# Editing a minibinder against dTDP-4-dehydrorhamnose 3,5-epimerase

A tyrosine sits at the centre of this site on dTDP-4-dehydrorhamnose 3,5-epimerase, offering a binder both its ring and the backbone of its strand. An 89-residue minibinder lies against it.

Target sequence: MEVIKTAIEGVFIIEPRLFKDDRGYFFESFSQREFNEKVRKVNFVQDNESKSSYGVLRGLHFQKPPYAQSKLVRVIKGAVLDVAVDIRKGSPTFGKYVSVELTEDNHRQFFIPRGFAHGFSVLTDEVIFQYKCDNFYAPQSEGALAWDDPDLGIDWRVPANEIVLSEKDNHHELLKDASWLFNYNESLY

Starting binder: MEYRIERKKKVGKDRIGGRERRYVDLEAYDEDDELLARVRVIAFRVDGGIRVNIDVRGLDERVTAEILQELMELAMAEDPEEIVRRAEQ

Here is the predicted structure of the unmutated complex.
Amino acid sequence: MEVIKTAIEGVFIIEPRLFKDDRGYFFESFSQREFNEKVRKVNFVQDNESKSSYGVLRGLHFQKPPYAQSKLVRVIKGAVLDVAVDIRKGSPTFGKYVSVELTEDNHRQFFIPRGFAHGFSVLTDEVIFQYKCDNFYAPQSEGALAWDDPDLGIDWRVPANEIVLSEKDNHHELLKDASWLFNYNESLY
Amino acid sequence: MEYRIERKKKVGKDRIGGRERRYVDLEAYDEDDELLARVRVIAFRVDGGIRVNIDVRGLDERVTAEILQELMELAMAEDPEEIVRRAEQ
Repeated sequence: MEVIKTAIEGVFIIEPRLFKDDRGYFFESFSQREFNEKVRKVNFVQDNESKSSYGVLRGLHFQKPPYAQSKLVRVIKGAVLDVAVDIRKGSPTFGKYVSVELTEDNHRQFFIPRGFAHGFSVLTDEVIFQYKCDNFYAPQSEGALAWDDPDLGIDWRVPANEIVLSEKDNHHELLKDASWLFNYNESLY
Repeated sequence: MEYRIERKKKVGKDRIGGRERRYVDLEAYDEDDELLARVRVIAFRVDGGIRVNIDVRGLDERVTAEILQELMELAMAEDPEEIVRRAEQ
């Protein structure tokens, strides 16, 4: 696999090695050894899958210590715009984001380390979205930030009047007003 | 495959969430001038400085990690002050 550095340290785009023939394709969607060697030593413990329709937006989500999560994200069917926001106070990239199209056709993956808020928007009529995480779901540690924060300035690639949100995702704090954020100098691994 | 990288000279402008943003596009094209990938460098003013963000989109399945890494490196070399100072009308 190839690992592409982004403008935010520790946030990576991953290009799998695809083998195609007349019957279809094969690739290793995850190799613990290769991931540890090329990206980061991470023990993924839970895989999640969802199906969503056009215009659904989920985010911006995180879990607080001791249940902070790394995520390795990919799309099985359809396309999303996937977004990682640096929410570590004191980080040289605090409040910056990287967004990337993840599709069934490009097979790309996005690695989001602990200390980041994560979200995605659905660009196709449906998406099957899958990710690995290195901590279990911990509802008592959930945190979130507003998807439409003007200081983040995220273009989700879906017109605002077509965006579909859960009630919870429609009522999150702005980054500047956040009641809790990670600290850059705190070890999260 | 053969490809070329083009830094768009025009500084674009849009408005997202009430925030005016400026951007420069870095684009990869194939031999037939079909768009392979776009990396957009976005900059705008916030309290305490200039926010800089990267948006990767328009990815053709023929795009390689080499093309994306080259585009990303060029994007990281952009000067956010220059981007904010200039705008496409």

The binder's fifth strand pairs with the target strand carrying that tyrosine, Tyr97, along with Ser99 and Glu101. On one side, the binder's first helix covers target Ile4 to Ala7. On the other, its sheet meets the target loop from Pro150 to Arg157.

Every effect on binding described here, like every structure, comes from computation and not from experiment. All edits are to the binder, and each design is built from and compared with the baseline, the best design so far.

## Design 1

What comes of changing asparagine 53 to isoleucine and glutamate 61 to tryptophan?

The design ranks worse. In the baseline, binder Asn53 on the fifth strand rests against target Tyr97 and hydrogen bonds to its backbone, while Glu61, in a binder loop, forms a salt bridge with target Lys20. The replacements give up that polar chemistry, but the variant cannot be placed reliably, and neither edit can be blamed alone.

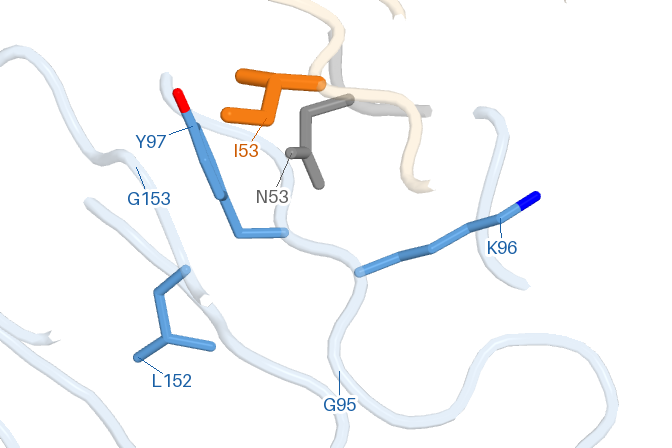
Asparagine 53 to isoleucine, laid onto the baseline pose near target Tyr97, with the old side chain gray, the new one orange and target residues blue. Dashes in these pictures mark polar contacts in a single prediction; the text counts only contacts that most of the models share.

## Design 2

How does the binder fare with threonine 64 to alanine and methionine 72 to glutamate?

Predicted binding is reduced. Binder Thr64, in the loop, only grazes target Arg108, whereas Met72 on the helix lies against target Thr6. No dependable model of the new complex emerges, though putting a charge where a greasy side chain packs is a plausible cost.

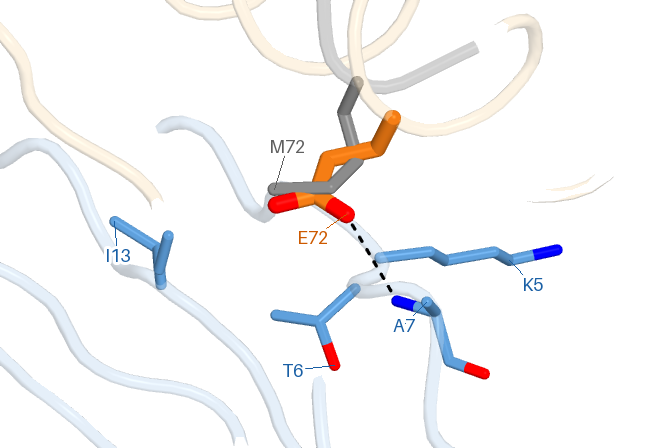
Methionine 72 to glutamate, beside target Thr6, Ala7 and Ile13.

## Design 3

What if the edits are isoleucine 54 to phenylalanine and valine 63 to leucine?

Predicted affinity is much higher, and both edits enter the baseline. Binder Phe54 keeps the strand's backbone bonds to target Tyr97 and Ser99 and its contact with Ala7. In the loop, Leu63 retains a backbone bond to target Arg108 and now also packs against it, while binder Val56 reaches target Ile13. Larger hydrophobic side chains probably fill the interface more snugly, although their separate shares are unknown.

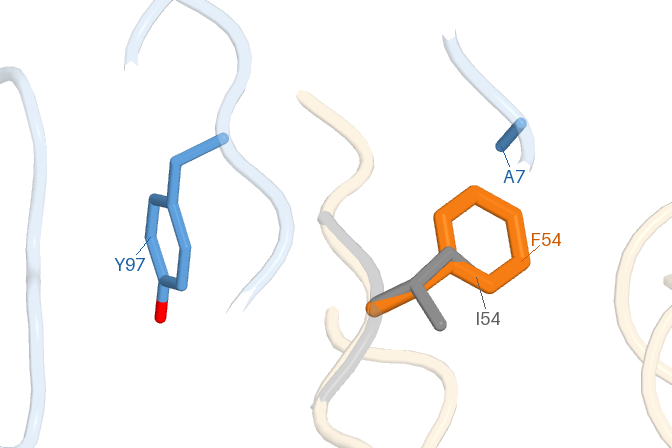
Isoleucine 54 to phenylalanine, with target Ala7 and Tyr97.

## Design 4

Where do isoleucine 16 to valine and arginine 57 to glutamate leave the binder?

It is expected to be a far weaker binder. In the baseline, Ile16 on the second strand touches target Asp155, and Arg57 on the fifth lies against the like-charged target Arg157. Reversing that charge looks attractive on paper, yet the variant has no convincing placement. The old contacts do not explain the result.

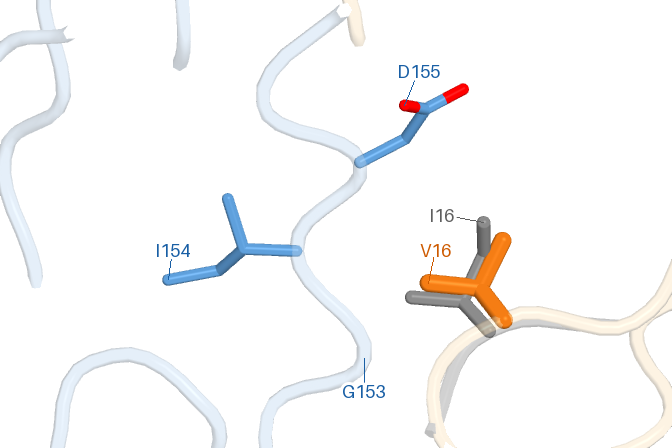
Isoleucine 16 to valine, near target Gly153, Ile154 and Asp155.

## Design 5

What follows from arginine 51 to glutamate together with phenylalanine 54 to glutamine?

Predicted binding is essentially unchanged, so the baseline stays. Binder Arg51, on the fifth strand, bonds to the backbone of target Gly95 and Asp151, whereas Glu51 makes no lasting contact. Binder Gln54 preserves the strand pairing and adds a hydrogen bond to the backbone of target Ala7. A gain there may offset a loss at 51, or both edits may matter little here.

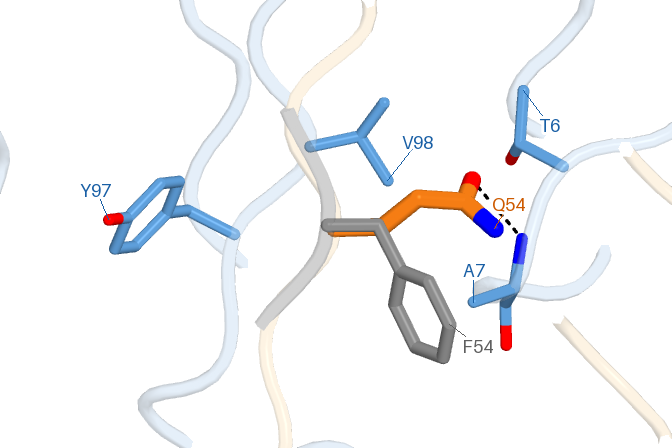
Phenylalanine 54 to glutamine, among target Thr6, Ala7, Tyr97 and Val98.

## Design 6

What does asparagine 53 to glutamine do on its own?

The edit is predicted to be harmful. The longer amide keeps the bond to target Tyr97 and adds others to the backbone of Gly95 and Leu152. It also touches target Lys96, which binder Arg51 stops doing. Extra hydrogen bonds thus need not mean a better design, and the shorter asparagine may simply fit with less strain.

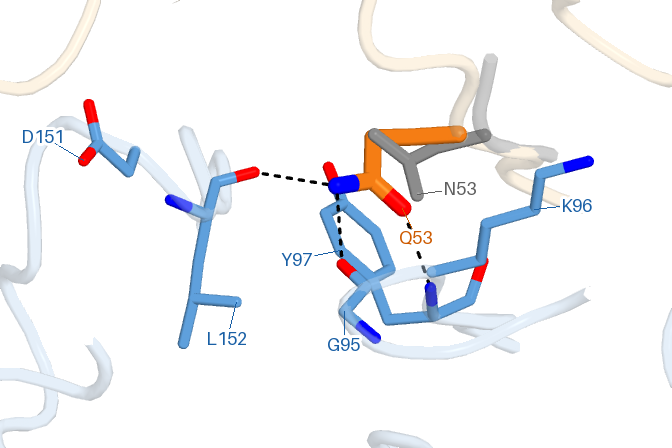
Asparagine 53 to glutamine, with target Gly95, Lys96, Tyr97 and Leu152.

## Design 7

How do phenylalanine 44 to arginine and arginine 57 to asparagine compare with the baseline?

The pair ranks far better and is carried forward. On the binder's fourth strand, Phe44 only leans on target Asp151 and Gly153, while Arg44 hydrogen bonds to the Asp151 backbone. Binder Asn57 stays against target Arg157 without a like charge and also touches Glu101. Nearby, binder Arg15 gains a salt bridge to target Asp155 as binder Arg19 loses one to Asp151. Both edits plausibly improve the match of charges with this loop.

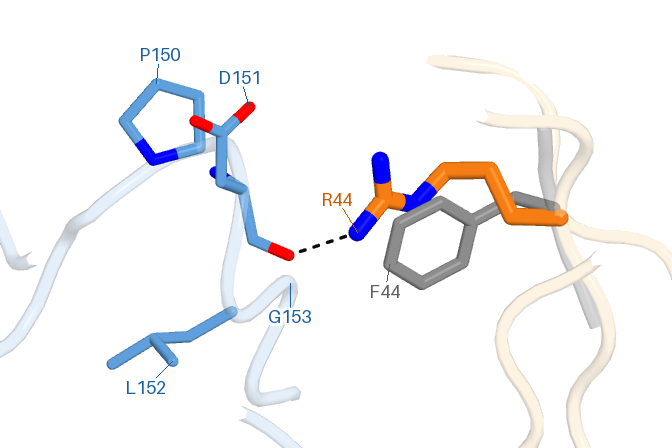
Phenylalanine 44 to arginine, beside target Pro150 to Gly153.

## Design 8

What is the effect of glycine 58 to tyrosine?

Predicted binding is improved, and Tyr58 joins the baseline. This loop position just past the binder's fifth strand keeps its backbone bond to target Glu101, and the new ring lies against target Arg157. Aromatic rings pack well on arginine's flat charged group, which may explain the gain. Binder Ile16 also regains the target loop, while binder Arg15 loses its salt bridge.

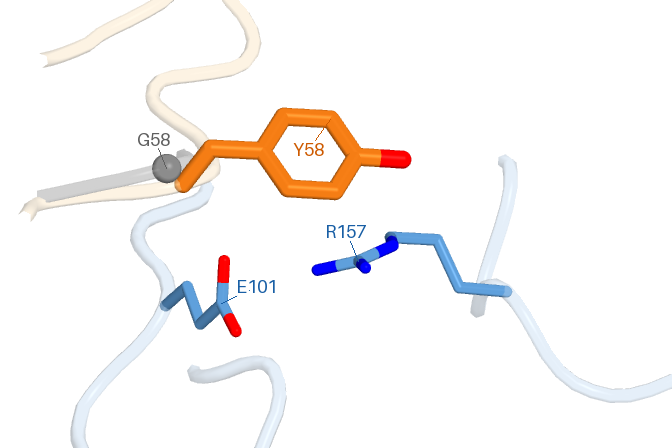
Glycine 58 to tyrosine, with target Glu101 and Arg157.

## Design 9

What happens with asparagine 53 to valine and glutamine 69 to glutamate?

Predicted affinity is much lower, and the bound arrangement is uncertain. Valine cannot make the side-chain bond that binder Asn53 offers target Tyr97. On the helix, binder Gln69 covers target Ile4 and bonds to the backbone of Lys5, and glutamate has its shape but lacks its hydrogen bond donor. Either loss could be responsible.

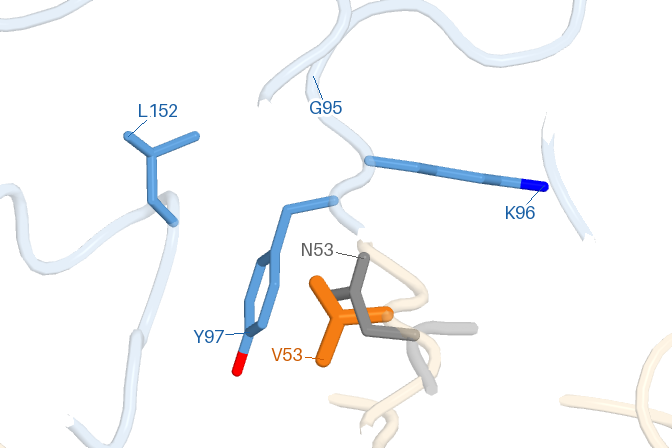
Asparagine 53 to valine, near target Gly95, Lys96, Tyr97 and Leu152.

## Design 10

And asparagine 53 to lysine, paired with tyrosine 58 to arginine?

This design ranks far worse, with no trustworthy model of its contacts. Lysine replaces the short amide that meets target Tyr97, and arginine puts a positive charge where the ring rests on target Arg157. Poor fit and repulsion are both reasonable guesses.

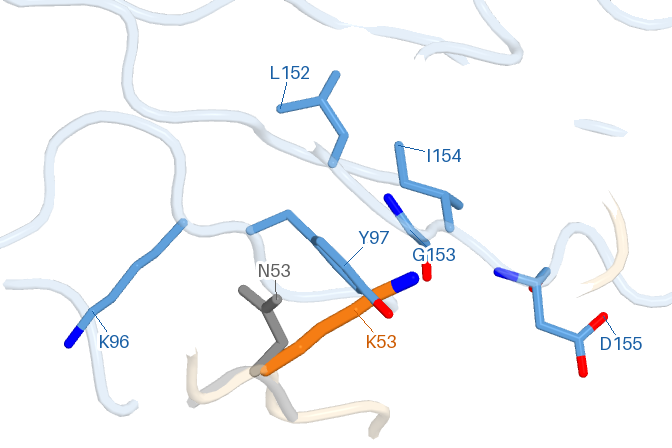
Asparagine 53 to lysine, laid onto the baseline pose near target Tyr97 and Leu152 to Asp155.

## Design 11

How does isoleucine 16 to valine behave alone?

It is predicted to be harmless, but is not kept. Binder Val16 touches target Gly153 and Asp155 just as isoleucine does, so the extra carbon seems dispensable. This points toward glutamate 57 as the trouble in design 4, though the baseline has changed since.

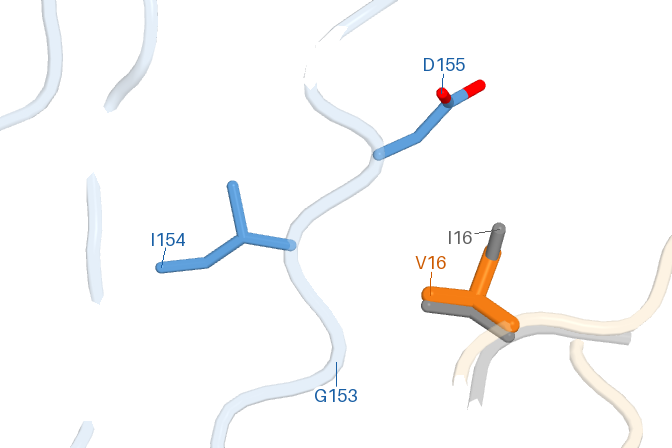
Isoleucine 16 to valine, alongside target Gly153 to Asp155.

## Design 12

What results from arginine 51 to valine?

The design ranks about level, and the baseline stands. Binder Val51 gives up the bonds to target Gly95 and Asp151 and merely brushes Lys96. The salt bridge from binder Glu61 to target Lys20 goes too. Well connected as it looks, the arginine apparently adds little overall.

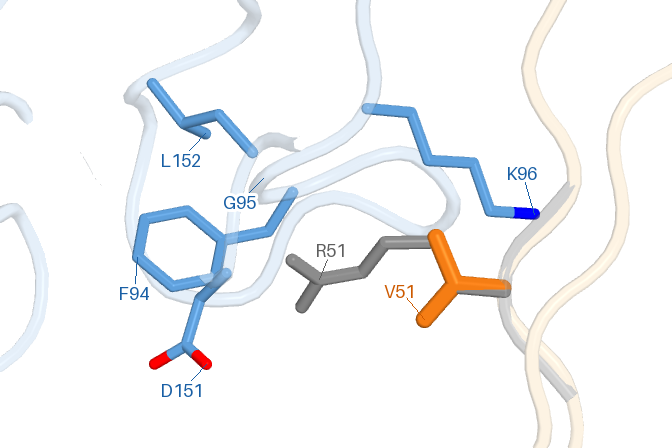
Arginine 51 to valine, near target Gly95, Lys96 and Asp151.

## Design 13

What about arginine 51 to glutamate as a single edit?

A much weaker binder is expected. Binder Glu51 makes only glancing contact with target Gly95, Asp151 and Leu152. Farther along, binder Asp55 loses its bond to target Tyr97, and binder Tyr58 leaves target Arg157. Since valine is tolerated, a negative charge near Asp151 is a likelier cause than the missing arginine. Any such penalty must depend on context, because design 5 carries this glutamate with different neighbours at no net cost.

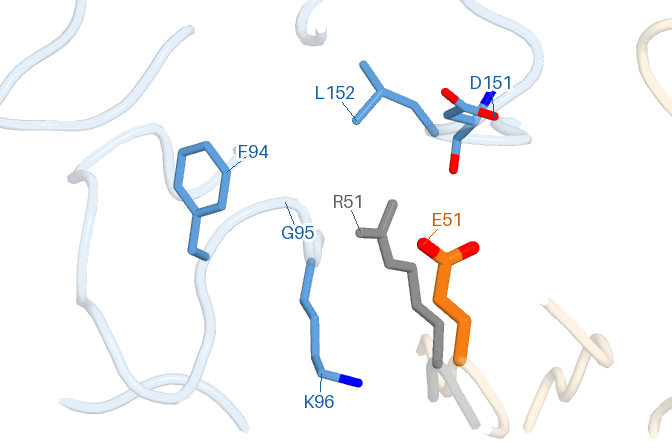
Arginine 51 to glutamate, near target Gly95, Asp151 and Leu152.

## Design 14

How does arginine 51 to asparagine turn out?

Predicted affinity is about the same, and Arg51 remains. Binder Asn51 scarcely reaches target Gly95 and Lys96, and the other contacts hold. As with valine, an uncharged side chain seems acceptable even without the bonds to the target's backbone.

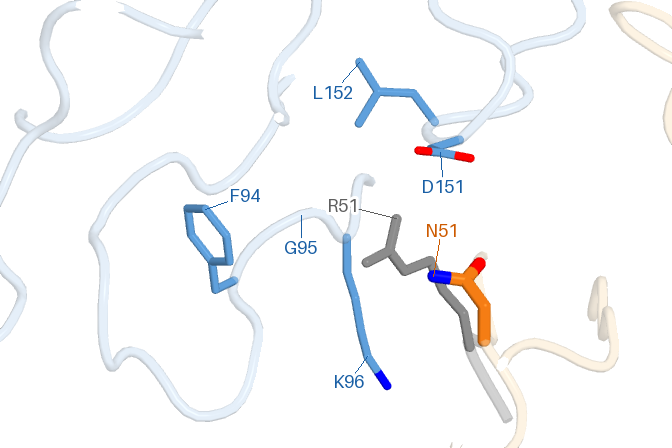
Arginine 51 to asparagine, with target Gly95, Lys96 and Asp151.

## Design 15

What do aspartate 55 to histidine and threonine 64 to tyrosine bring?

Together they are predicted to be very harmful. Binder Asp55, in the middle of the pairing strand, hydrogen bonds to target Tyr97 and Ser99, while binder Thr64 only skims target Glu15 and Arg108. The variant's position is unresolved, so lost bonds at 55 and crowding by either ring remain possibilities.

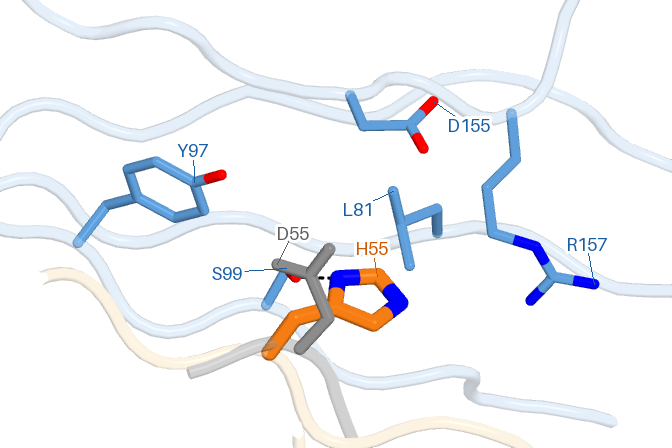
Aspartate 55 to histidine, among target Tyr97, Ser99, Asp155 and Arg157.

## Design 16

How does the binder respond to glutamine 69 to phenylalanine?

Predicted binding is sharply reduced, and no reliable complex emerges. A ring might still cover target Ile4, but it cannot replace the glutamine's hydrogen bond to the backbone of target Lys5. That bond may help seat the helix, a reading that also fits design 9.

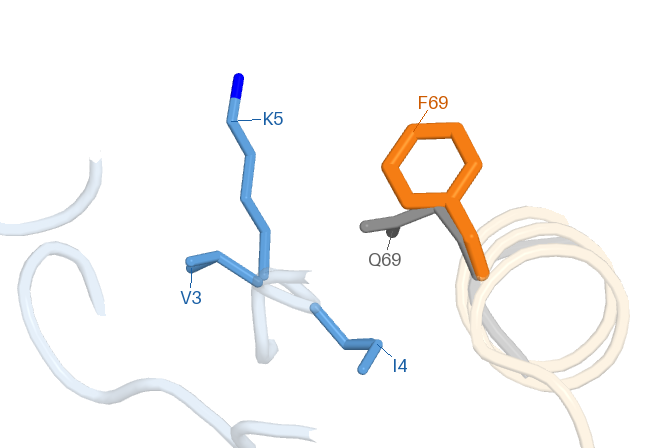
Glutamine 69 to phenylalanine, laid onto the baseline pose beside target Val3, Ile4 and Lys5.

## Design 17

What is the outcome of arginine 44 to phenylalanine with glutamate 61 to aspartate?

The design ranks far worse. Binder Phe44 touches target Asp151 and Gly153 without arginine's hydrogen bond, while binder Asp61 keeps the salt bridge to target Lys20. Elsewhere, binder Arg21 loses its bond to target Tyr97, and Tyr58 comes off target Arg157. The contacts cast more suspicion on position 44, but the shorter acid may contribute.

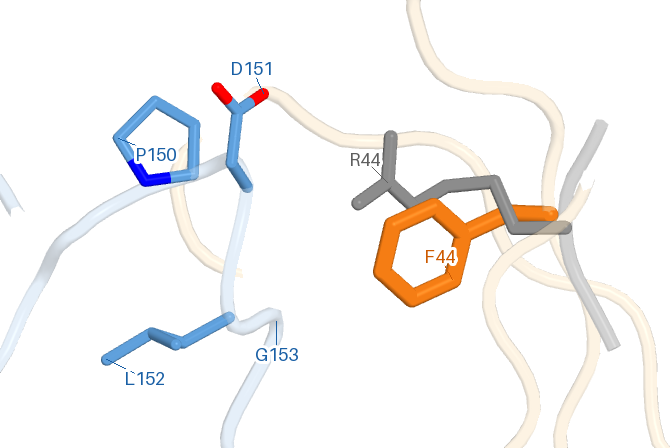
Arginine 44 to phenylalanine, beside target Pro150 to Gly153.

## Design 18

Where do arginine 44 to threonine and phenylalanine 54 to valine lead?

Predicted affinity is far lower. Binder Thr44 has no stable hold on the target, while Val54 still touches target Ala7 and pairs with Ser99. Hydrogen bonds from binder Asp55, Asn57 and Tyr58 to target Tyr97, Arg157 and Glu101, respectively, disappear. Shrinking both side chains may loosen the whole strand.

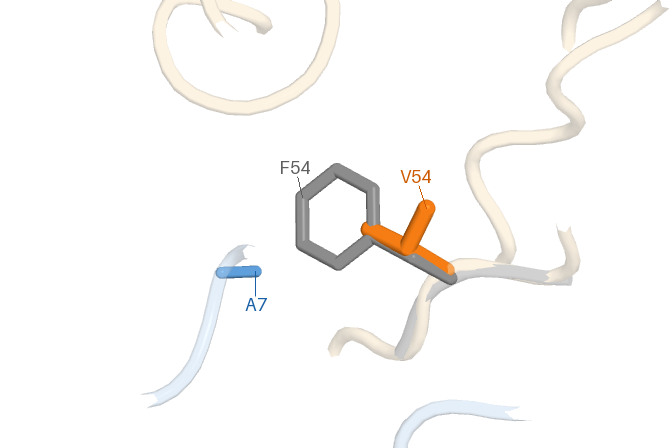
Phenylalanine 54 to valine, with target Ala7.

## What does this target want from a binder?

The best overall is design 8, which ranks far better than the start and has a confidently modelled interface. It carries phenylalanine 44 to arginine, isoleucine 54 to phenylalanine, arginine 57 to asparagine, glycine 58 to tyrosine and valine 63 to leucine.

Final binder: MEYRIERKKKVGKDRIGGRERRYVDLEAYDEDDELLARVRVIARRVDGGIRVNFDVNYLDERLTAEILQELMELAMAEDPEEIVRRAEQ

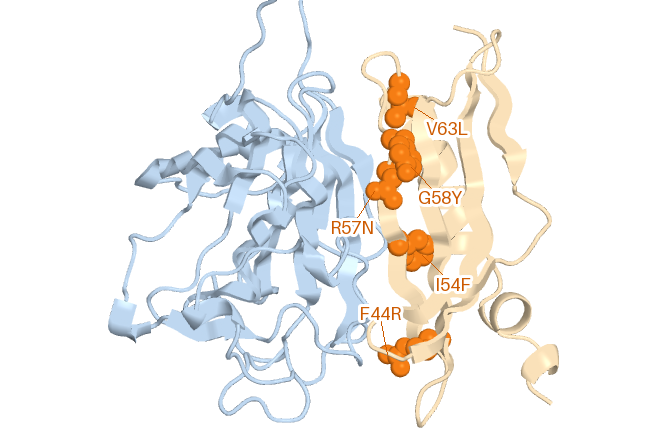
The whole final complex, with the target pale blue, the binder pale orange and side chains that differ from the start as orange spheres.

The predictions favor a binder strand whose backbone at 54 and 56 pairs with target Ser99 and Glu101, with short polar side chains, Asn53 and Asp55, engaging target Tyr97. On the helix they favor Gln69, an amide that reaches the backbone of target Lys5. Binder Phe54 and Leu63, introduced together, supply hydrophobic packing against target Ala7 and Arg108. Facing the target loop from Asp151 to Arg157, the preferred set is a positive Arg44, a neutral Asn57 and an aromatic Tyr58, of which only the tyrosine shows its benefit in isolation.

Binder position 16 tolerates valine, and 51 tolerates valine or asparagine. Single edits argue against lengthening 53 to glutamine, putting phenylalanine at 69 or, in the final setting, placing glutamate at 51. With less certainty, paired edits suggest avoiding hydrophobic or positive side chains at 53, histidine at 55, glutamate at 57, 69 or 72, arginine at 58, and the loss of Arg44.